Q: The target is the stress-induced morphogen from Pseudomonadota: MNINQARITRFESDLRSAFQVGHLHIEDESHLHAGHAGAASGGGHFKLTIVAPEFEGMTKVARHRAIYAALNSHFPDAIHALTILAYTPSESTH

The starting binder is a nanobody, numbered sequentially along its chain: QVQLVETGGGLVQPGGSLRLSCTASGFTVSDYEMNWVRQAPGKGLEWLSSISAGSGTTTYADSVKGRFTISRDNAKNTLYLQMNSLQPDDTAVYFCARDDDDDGDGATIYWGQGTQVTVSS

Computed backbone of the complex, before any changes:
Amino acid sequence: MNINQARITRFESDLRSAFQVGHLHIEDESHLHAGHAGAASGGGHFKLTIVAPEFEGMTKVARHRAIYAALNSHFPDAIHALTILAYTPSESTH
Amino acid sequence: QVQLVETGGGLVQPGGSLRLSCTASGFTVSDYEMNWVRQAPGKGLEWLSSISAGSGTTTYADSVKGRFTISRDNAKNTLYLQMNSLQPDDTAVYFCARDDDDDGDGATIYWGQGTQVTVSS
């Protein structure tokens, strides 16, 4: 059993509660940190791709803040690094 | 390797002042949007302030506007948060964060380990 897959399920639930998600994908990138000292903490490195209409009119910083607010209970224990690709529906098509 | 280390936290009395530092390695702080964020006990992450790449345009959350000042010293590759008029509600772990735009239209945020600020009489 992969603990980070269980974490991803929780992250997805929290994000779908906060946003009207059109597309959501979370990739566990923790294996790319193998050999770094940060792996000792037990938190993971994740890449999040999310498409939601709530991001209309938001800067990238504002989108990130909204996403961090939705995931706040998972920092810093479960998430040590998060790469975010946050798009509006119009941005995601072209 | 990108690394952010926050220092300057501690115990301060209400009404007091404190300056936090975030020393960066592996990158130049003026090349990226830099942020201060805090997490109070039992609460979520709260964005506080940003300083833009290049020009150094600053923005603040309403909760700290007028009391906190973000700045940077490019010679020392260090980001600062000057906190004045501190109150017990400002008690939190404070993090600096680098917002990184990449070529793939994504952004990676790198976080420091945090520094504890406690405001108590």

Every structure and outcome here reflects a computed view of the interface, not a laboratory measurement.

What do the binder mutations Ser50→Ala in CDR2 and Ile109→Pro in CDR3 do to complex formation?

A: Complex formation is predicted to be disfavoured relative to the start. Neither design has a reliably placed binder, so contacts cannot explain the drop, and neither mutation can be blamed alone.

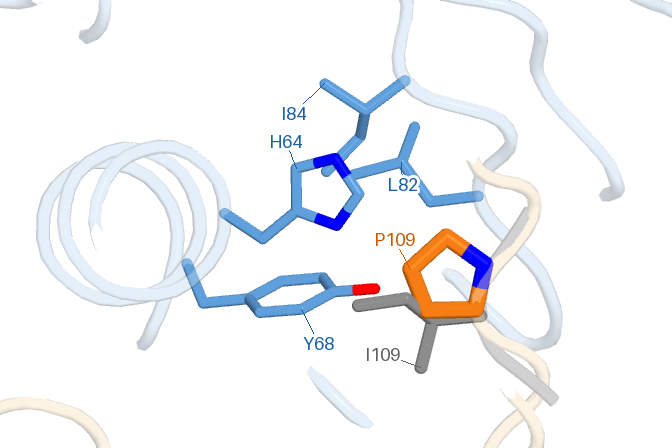
Ile109→Pro, with the old side chain in gray, the new one in orange, and target His64, Tyr68, Leu82 and Ile84 in blue. Dashes in these pictures mark polar contacts in a single prediction; the description keeps to bonds found in a majority of the models.

Q: How would you characterise binding with Ala107→Thr and Thr108→Met, both in CDR3?

A: Predicted binding is impaired. The pair adds a branched side chain at 107 and removes a hydroxyl at 108, but with no dependable pose before or after, the cause stays open.

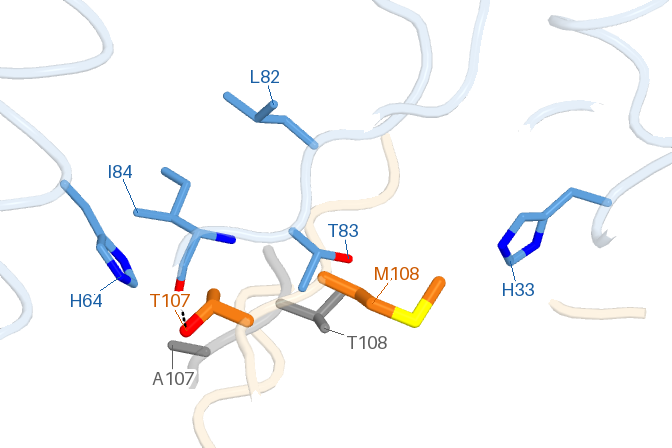
Ala107→Thr and Thr108→Met, with target His33, His64, Leu82, Thr83 and Ile84.

Q: Would Ala107→Gly alone compromise the binder's hold on the target?

A: Yes, the modelled hold weakens, so the start remains the best design so far. Glycine removes a methyl group and may loosen the loop, though there is still no settled pose to check that against.

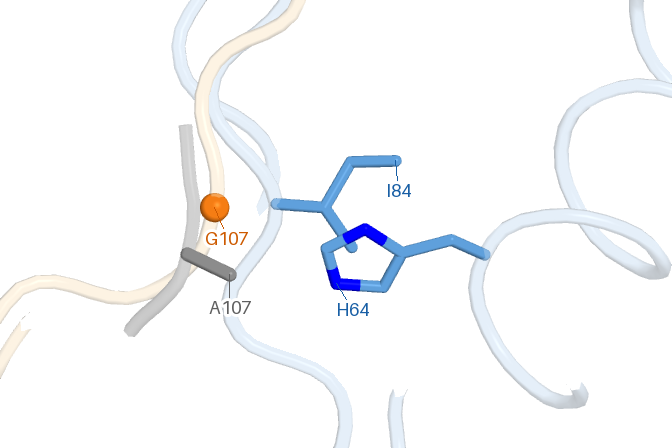
Ala107→Gly, with target His64 and Ile84.

Q: Where does a design with Asp105→Tyr and Gly106→Glu in CDR3 land relative to the start?

A: Above it in the predictions, and both mutations are carried forward. The binder now takes up a defined position. Its Tyr105 rests against target Tyr87 and Glu91 and hydrogen-bonds to the latter, while its Glu106 lies against Thr83 and Leu85 on a target strand. The larger side chains plausibly supply packing surface that was missing, though this design cannot divide the credit.

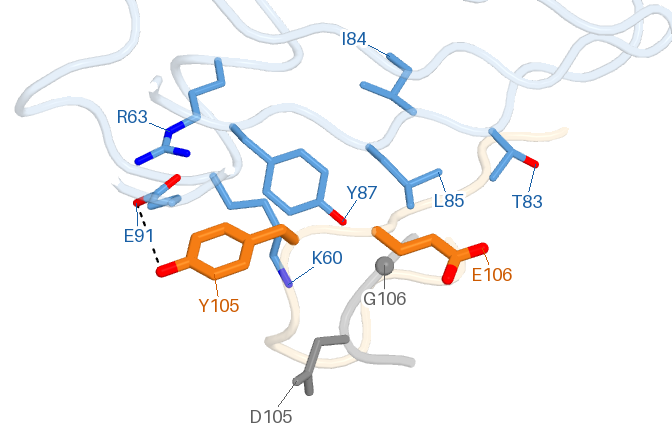
Asp105→Tyr and Gly106→Glu in superimposed binders, with target Thr83, Leu85, Tyr87 and Glu91.

Q: Do Tyr105→Met and Thr108→Phe reduce the binder's affinity?

A: Yes, predicted affinity falls sharply, and the pair is dropped. The binder no longer has a clear placement. Methionine lacks the ring and hydroxyl that engage target Tyr87 and Glu91, and phenylalanine cannot reproduce the side-chain hydrogen bond from binder Thr108 to target Thr83. Either loss could be responsible.

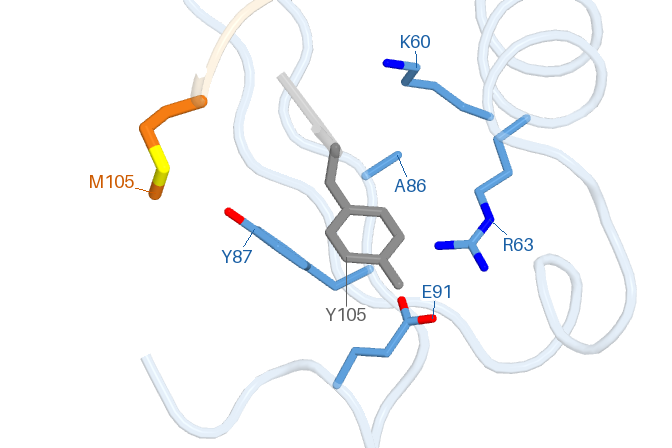
Tyr105→Met in superimposed binders, with target Ala86, Tyr87 and Glu91.

Q: What is the expected effect of Glu106→Trp on complex formation?

A: It is predicted to be strongly disfavoured. Glutamate fits against target Thr83 and Leu85, whereas tryptophan leaves the whole pose uncertain. A bulky, rigid ring may be a poor match for this face of the strand.

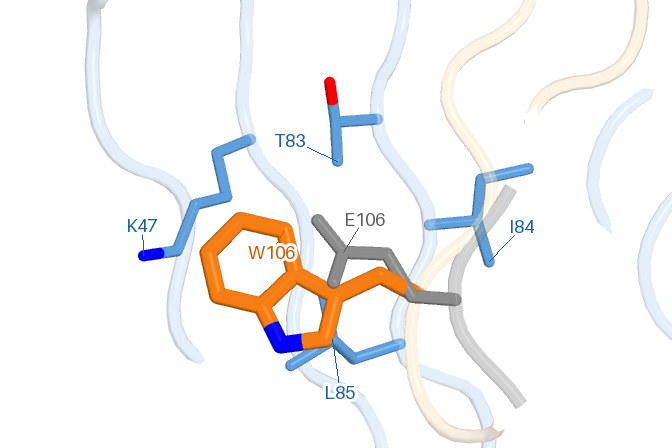
Glu106→Trp, with target Lys47, Thr83, Ile84 and Leu85.

Q: How does binding fare with Glu106→Leu?

A: Modelled binding is greatly impaired, so Glu106 stays. Again no reliable pose emerges. Leucine might seem a natural partner for target Leu85, but hydrophobicity is apparently not enough. Glutamate's unbranched reach or its charge, with target Lys47 nearby, may matter.

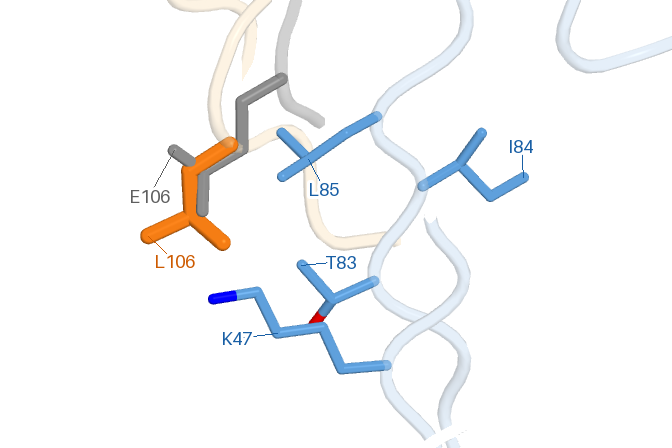
Glu106→Leu, with target Lys47, Thr83, Ile84 and Leu85.

Q: Would Asp102→Glu and Ile109→Met, both in CDR3, loosen the hold?

A: Unlikely; the hold is predicted to tighten, and both are kept. Binder Asp102 only grazes target Lys60, and Glu102 has no lasting contact in this design. Met109, like isoleucine, sits against target Tyr68 and pairs its backbone with target Leu82.

Elsewhere, binder Trp47 now meets target Tyr68, and the binder's Glu106 backbone bonds to target Lys60. Binder Trp111 loses its hydrogen bond to target Tyr68, and binder Gln113 leaves target Ser41. Flexible methionine may let the interface settle differently, but neither mutation is tested alone.

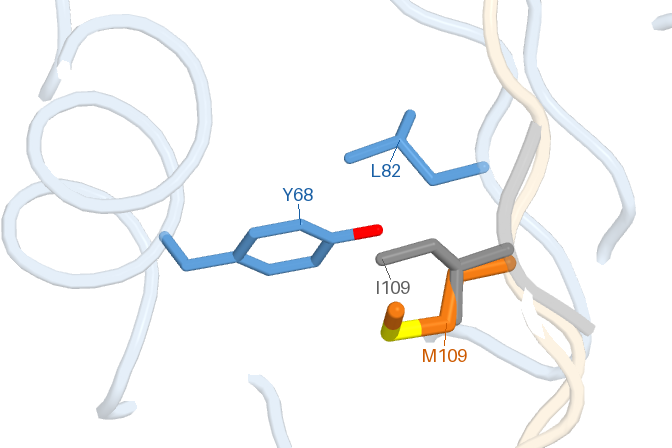
Ile109→Met, with target Tyr68 and Leu82.

Q: Where does Ala107→Phe land relative to the best design so far?

A: Below it in predicted binding. The backbone bond to target Ile84 survives, the new ring lies against target His64, and binder Tyr110 reaches target His45. However, target Lys60 loses both its salt bridge with binder Asp101 and its bond to the backbone of binder Glu106. Making room for the ring seems to cost more than the packing returns.

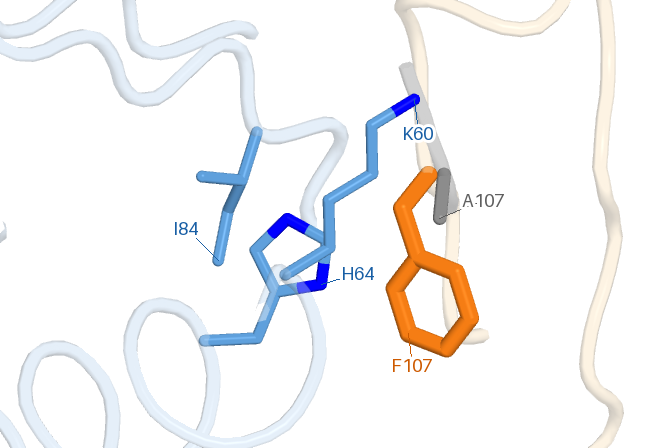
Ala107→Phe, with target Lys60, His64 and Ile84.

Q: Does Asp103→Ser in CDR3 reduce affinity?

A: No, it raises the computed affinity, and serine is carried forward. The backbone of binder Asp103 hydrogen-bonds to target Lys60, while Ser103 makes no consistent contact, so the contacts do not explain the gain. Removing one charge from a run of acidic residues might ease repulsion within the loop.

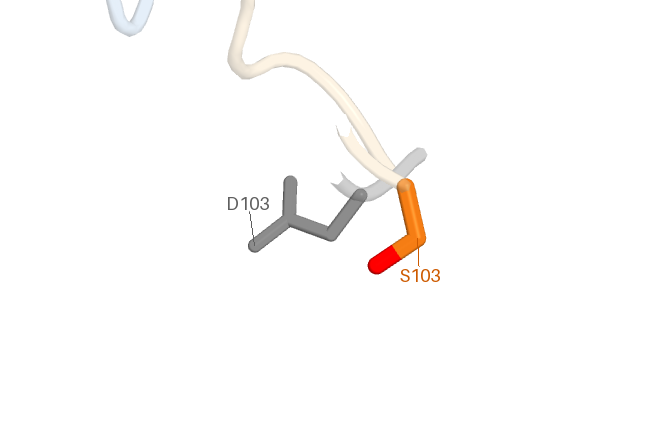
Asp103→Ser, with no target residue near enough to be drawn.

Q: What happens to complex formation with Tyr105→Asp and Ala107→Thr?

A: It is predicted to be disfavoured. Asp105 touches and hydrogen-bonds to target Tyr87, but lacks tyrosine's packing with target Glu91 and its backbone bond to target His64. Thr107 keeps the backbone pairing with target Ile84, meets His64 and bonds to target Lys60.

Binder Glu106 gains a salt bridge to target Lys47, and binder Trp111 a bond to target Tyr68, yet the binder backbone at 102, 104 and 106 lets go of Lys60. The new polar contacts apparently fail to offset the losses.

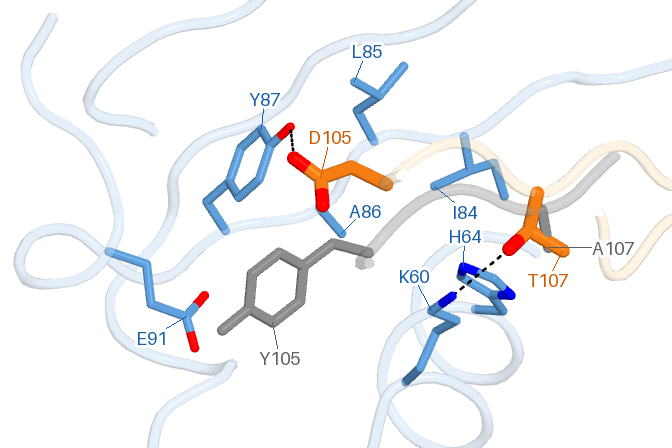
Tyr105→Asp and Ala107→Thr, with target Lys60, His64, Ile84, Tyr87 and Glu91.

Q: How would you describe binding with Glu106→Gly and Met109→Ile?

A: Predicted binding is severely impaired. Gly106 only brushes the target, giving up glutamate's packing with target Thr83 and Leu85 and its backbone bond to target Lys60. Ile109 keeps methionine's contacts. Binder Trp47 leaves target Tyr68 and binder Gly104 loses its bond to Lys60, although binder Gln3 finds target Ala37. The missing glutamate looks the likelier cause, but the two mutations are not separated.

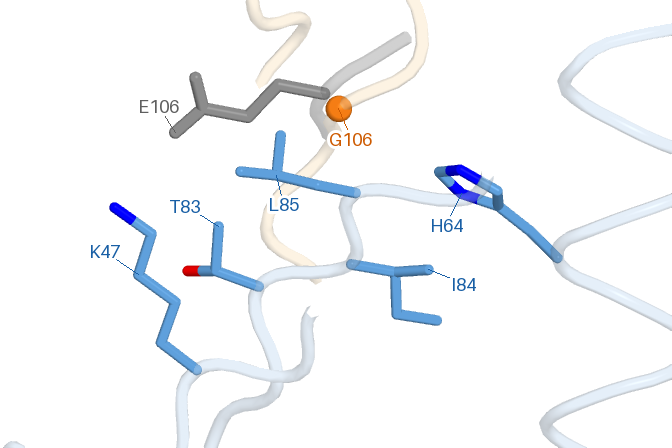
Glu106→Gly, with target Lys47, His64, Thr83 and Leu85.

Q: Would Tyr105→Glu compromise the hold?

A: Yes, it is expected to weaken. Glutamate still lies against target Tyr87, but the packing with target Glu91 and the backbone bond to target His64 disappear. A negative charge near Glu91 is plausibly a poor substitute for a broad, neutral ring.

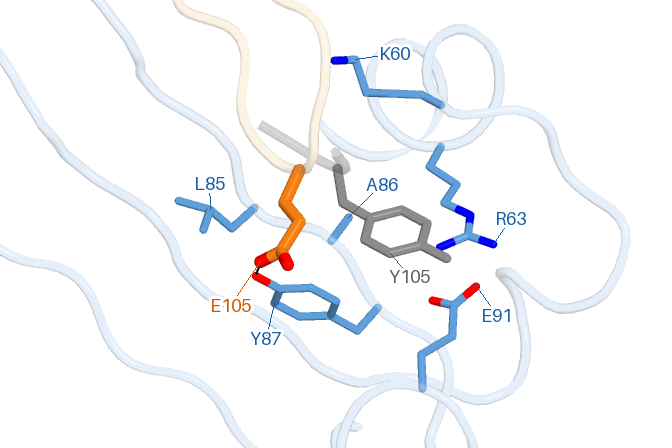
Tyr105→Glu, with target Lys60, Arg63, Tyr87 and Glu91.

Q: Where does the design with Tyr105→Arg and Thr108→Val stand?

A: It is predicted to fall far below the best design so far, with no trustworthy pose. Arginine could in principle pair with target Glu91, but it also brings positive charge near target Lys60 and Arg63. Valine keeps threonine's shape without the hydroxyl that bonds to target Thr83. Either change, or both, could be at fault.

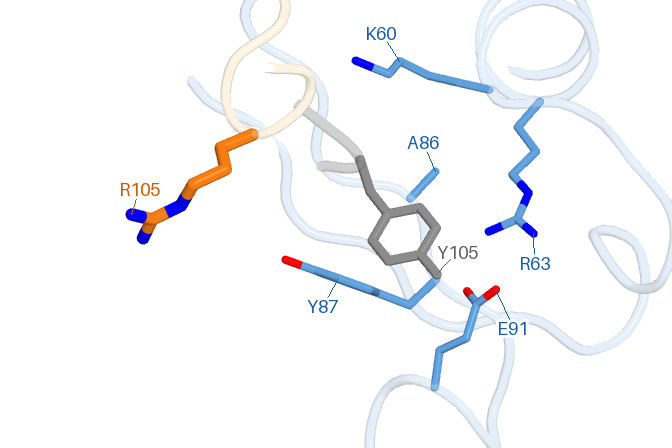
Tyr105→Arg in superimposed binders, with target Lys60, Arg63, Tyr87 and Glu91.

Q: Do Glu102→Pro and Tyr105→Asp lower affinity?

A: Yes, modelled affinity drops. In the best design so far, the backbone of binder Glu102 bonds to target Lys60; proline merely skims that lysine and target Val61. Asp105 trades tyrosine's contacts for a salt bridge to Lys60, while binder Asp101 loses its own. Binder Glu106 gains a salt bridge to target Lys47 but loses its backbone bond to Lys60. Rearranged charge pairs do not appear to make up for what is lost.

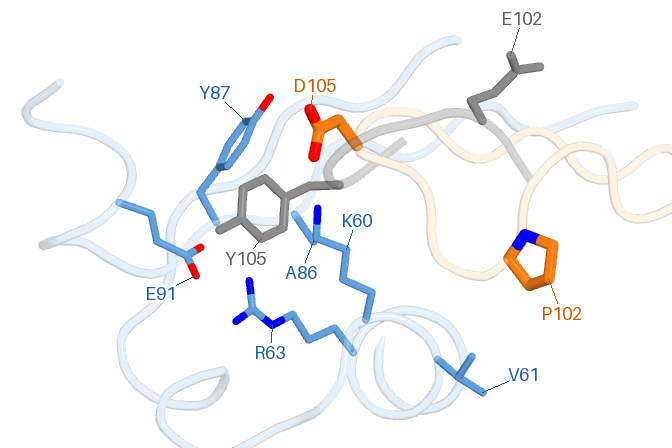
Glu102→Pro and Tyr105→Asp, with target Lys60, Val61, Tyr87 and Glu91.

Q: What does Glu106→Asp do to complex formation?

A: It is predicted to be disfavoured. Aspartate keeps the charge but is one methylene shorter. It hardly reaches target Thr83 and Leu85, and the backbone bond to target Lys60 is gone, which suggests that charge alone is insufficient and length matters.

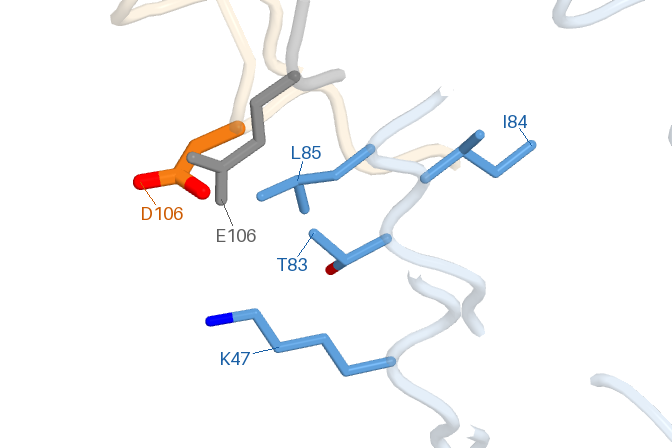
Glu106→Asp, with target Lys47, Thr83, Ile84 and Leu85.

Q: How would you characterise binding with Gly104→Pro in CDR3?

A: Predicted binding improves, and proline is kept. It makes only glancing contact with target Lys60, and the binder's backbone bonds to that lysine from 102 and 104 give way to one from Ser103. Binder Tyr105 also gains a backbone pairing with target Ala86. Proline's restricted geometry may hold the loop in a shape that extends the pairing along the target strand.

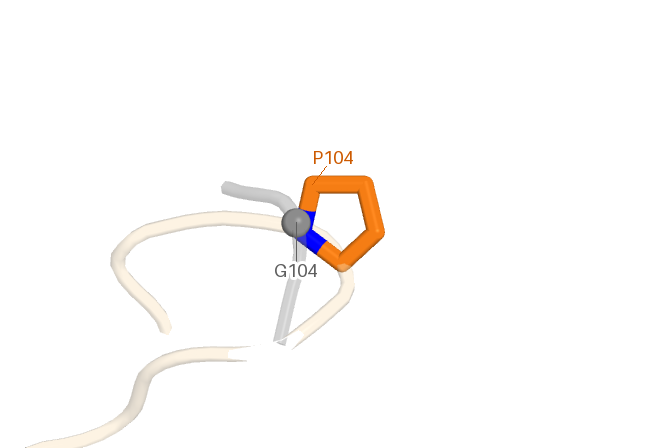
Gly104→Pro, with no target residue close enough to appear.

Q: Would Asp101→Gly in CDR3 weaken the hold?

A: Yes, the computed hold is weaker, so aspartate stays. Binder Asp101 forms a salt bridge with target Lys60, which glycine scarcely contacts. Losing that charge pair is the simplest explanation, though added flexibility could contribute.

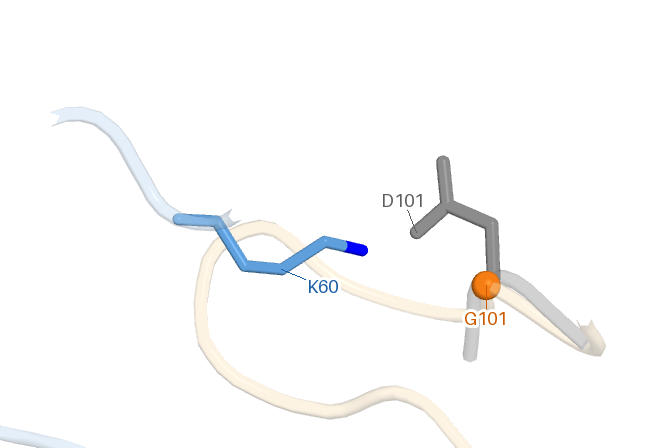
Asp101→Gly, with target Lys60.

Q: Where does Tyr105→Gly land relative to the best design so far?

A: Far below it in the predictions. The packing with target Tyr87 and Glu91 vanishes, as do the backbone bonds to target His64 and Ala86, leaving only faint contacts. The ring probably both covers target surface and helps position its own backbone.

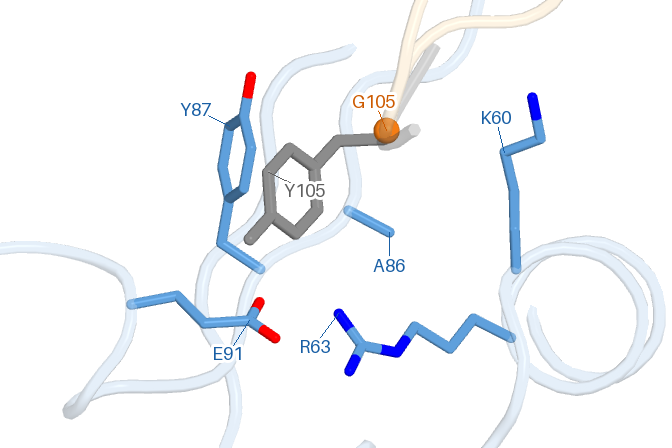
Tyr105→Gly, with target Lys60, Arg63, Ala86, Tyr87 and Glu91.

Q: Which design is best overall?

A: The one carrying Asp102→Glu, Asp103→Ser, Gly104→Pro, Asp105→Tyr, Gly106→Glu and Ile109→Met, all in CDR3. It is predicted to bind far better than the start, with a confidently modelled interface.

Its sequence is: QVQLVETGGGLVQPGGSLRLSCTASGFTVSDYEMNWVRQAPGKGLEWLSSISAGSGTTTYADSVKGRFTISRDNAKNTLYLQMNSLQPDDTAVYFCARDDDESPYEATMYWGQGTQVTVSS

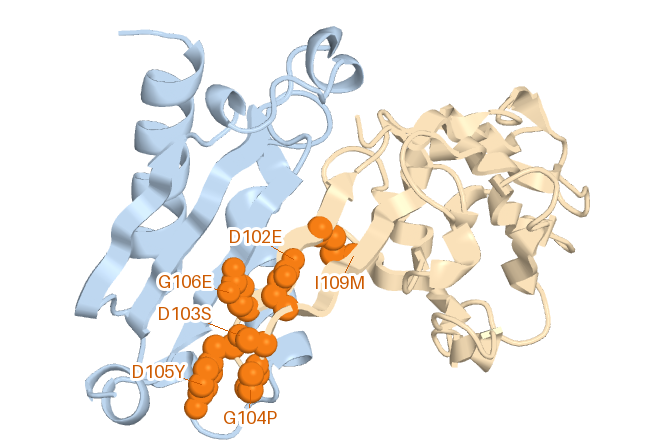
The whole final complex, with the target in pale blue, the binder in pale orange and the side chains that differ from the start as orange spheres.

Q: What does this target want from a binder?

A: The predictions favour a CDR3 that runs along the target strand, with binder residues 105, 107, 109 and the adjoining Trp111 pairing backbone to backbone with target Ala86, Ile84, Leu82 and His80. Single mutations most clearly support tyrosine at 105, against target Tyr87 and Glu91; glutamate at 106, across target Thr83 and Leu85; a small alanine at 107; and aspartate at 101, paired with target Lys60. Serine at 103 and proline at 104 are also favoured, perhaps for shaping the loop.

Binder Thr108 against target Thr83 and binder Met109 against target Tyr68 belong to the favoured design, though neither is tested alone. The binder's framework residues Leu45, Trp47, Phe95 and Trp111 add hydrophobic cover around target Tyr68, Phe75 and Pro76.

The predictions disfavour glycine at 101, 105 or 107, trading the ring at 105 for a charge, shorter or hydrophobic side chains at 106, and bulk at 107. They also suggest caution over extra contacts gained at the expense of the binder's existing bonds to target Lys60.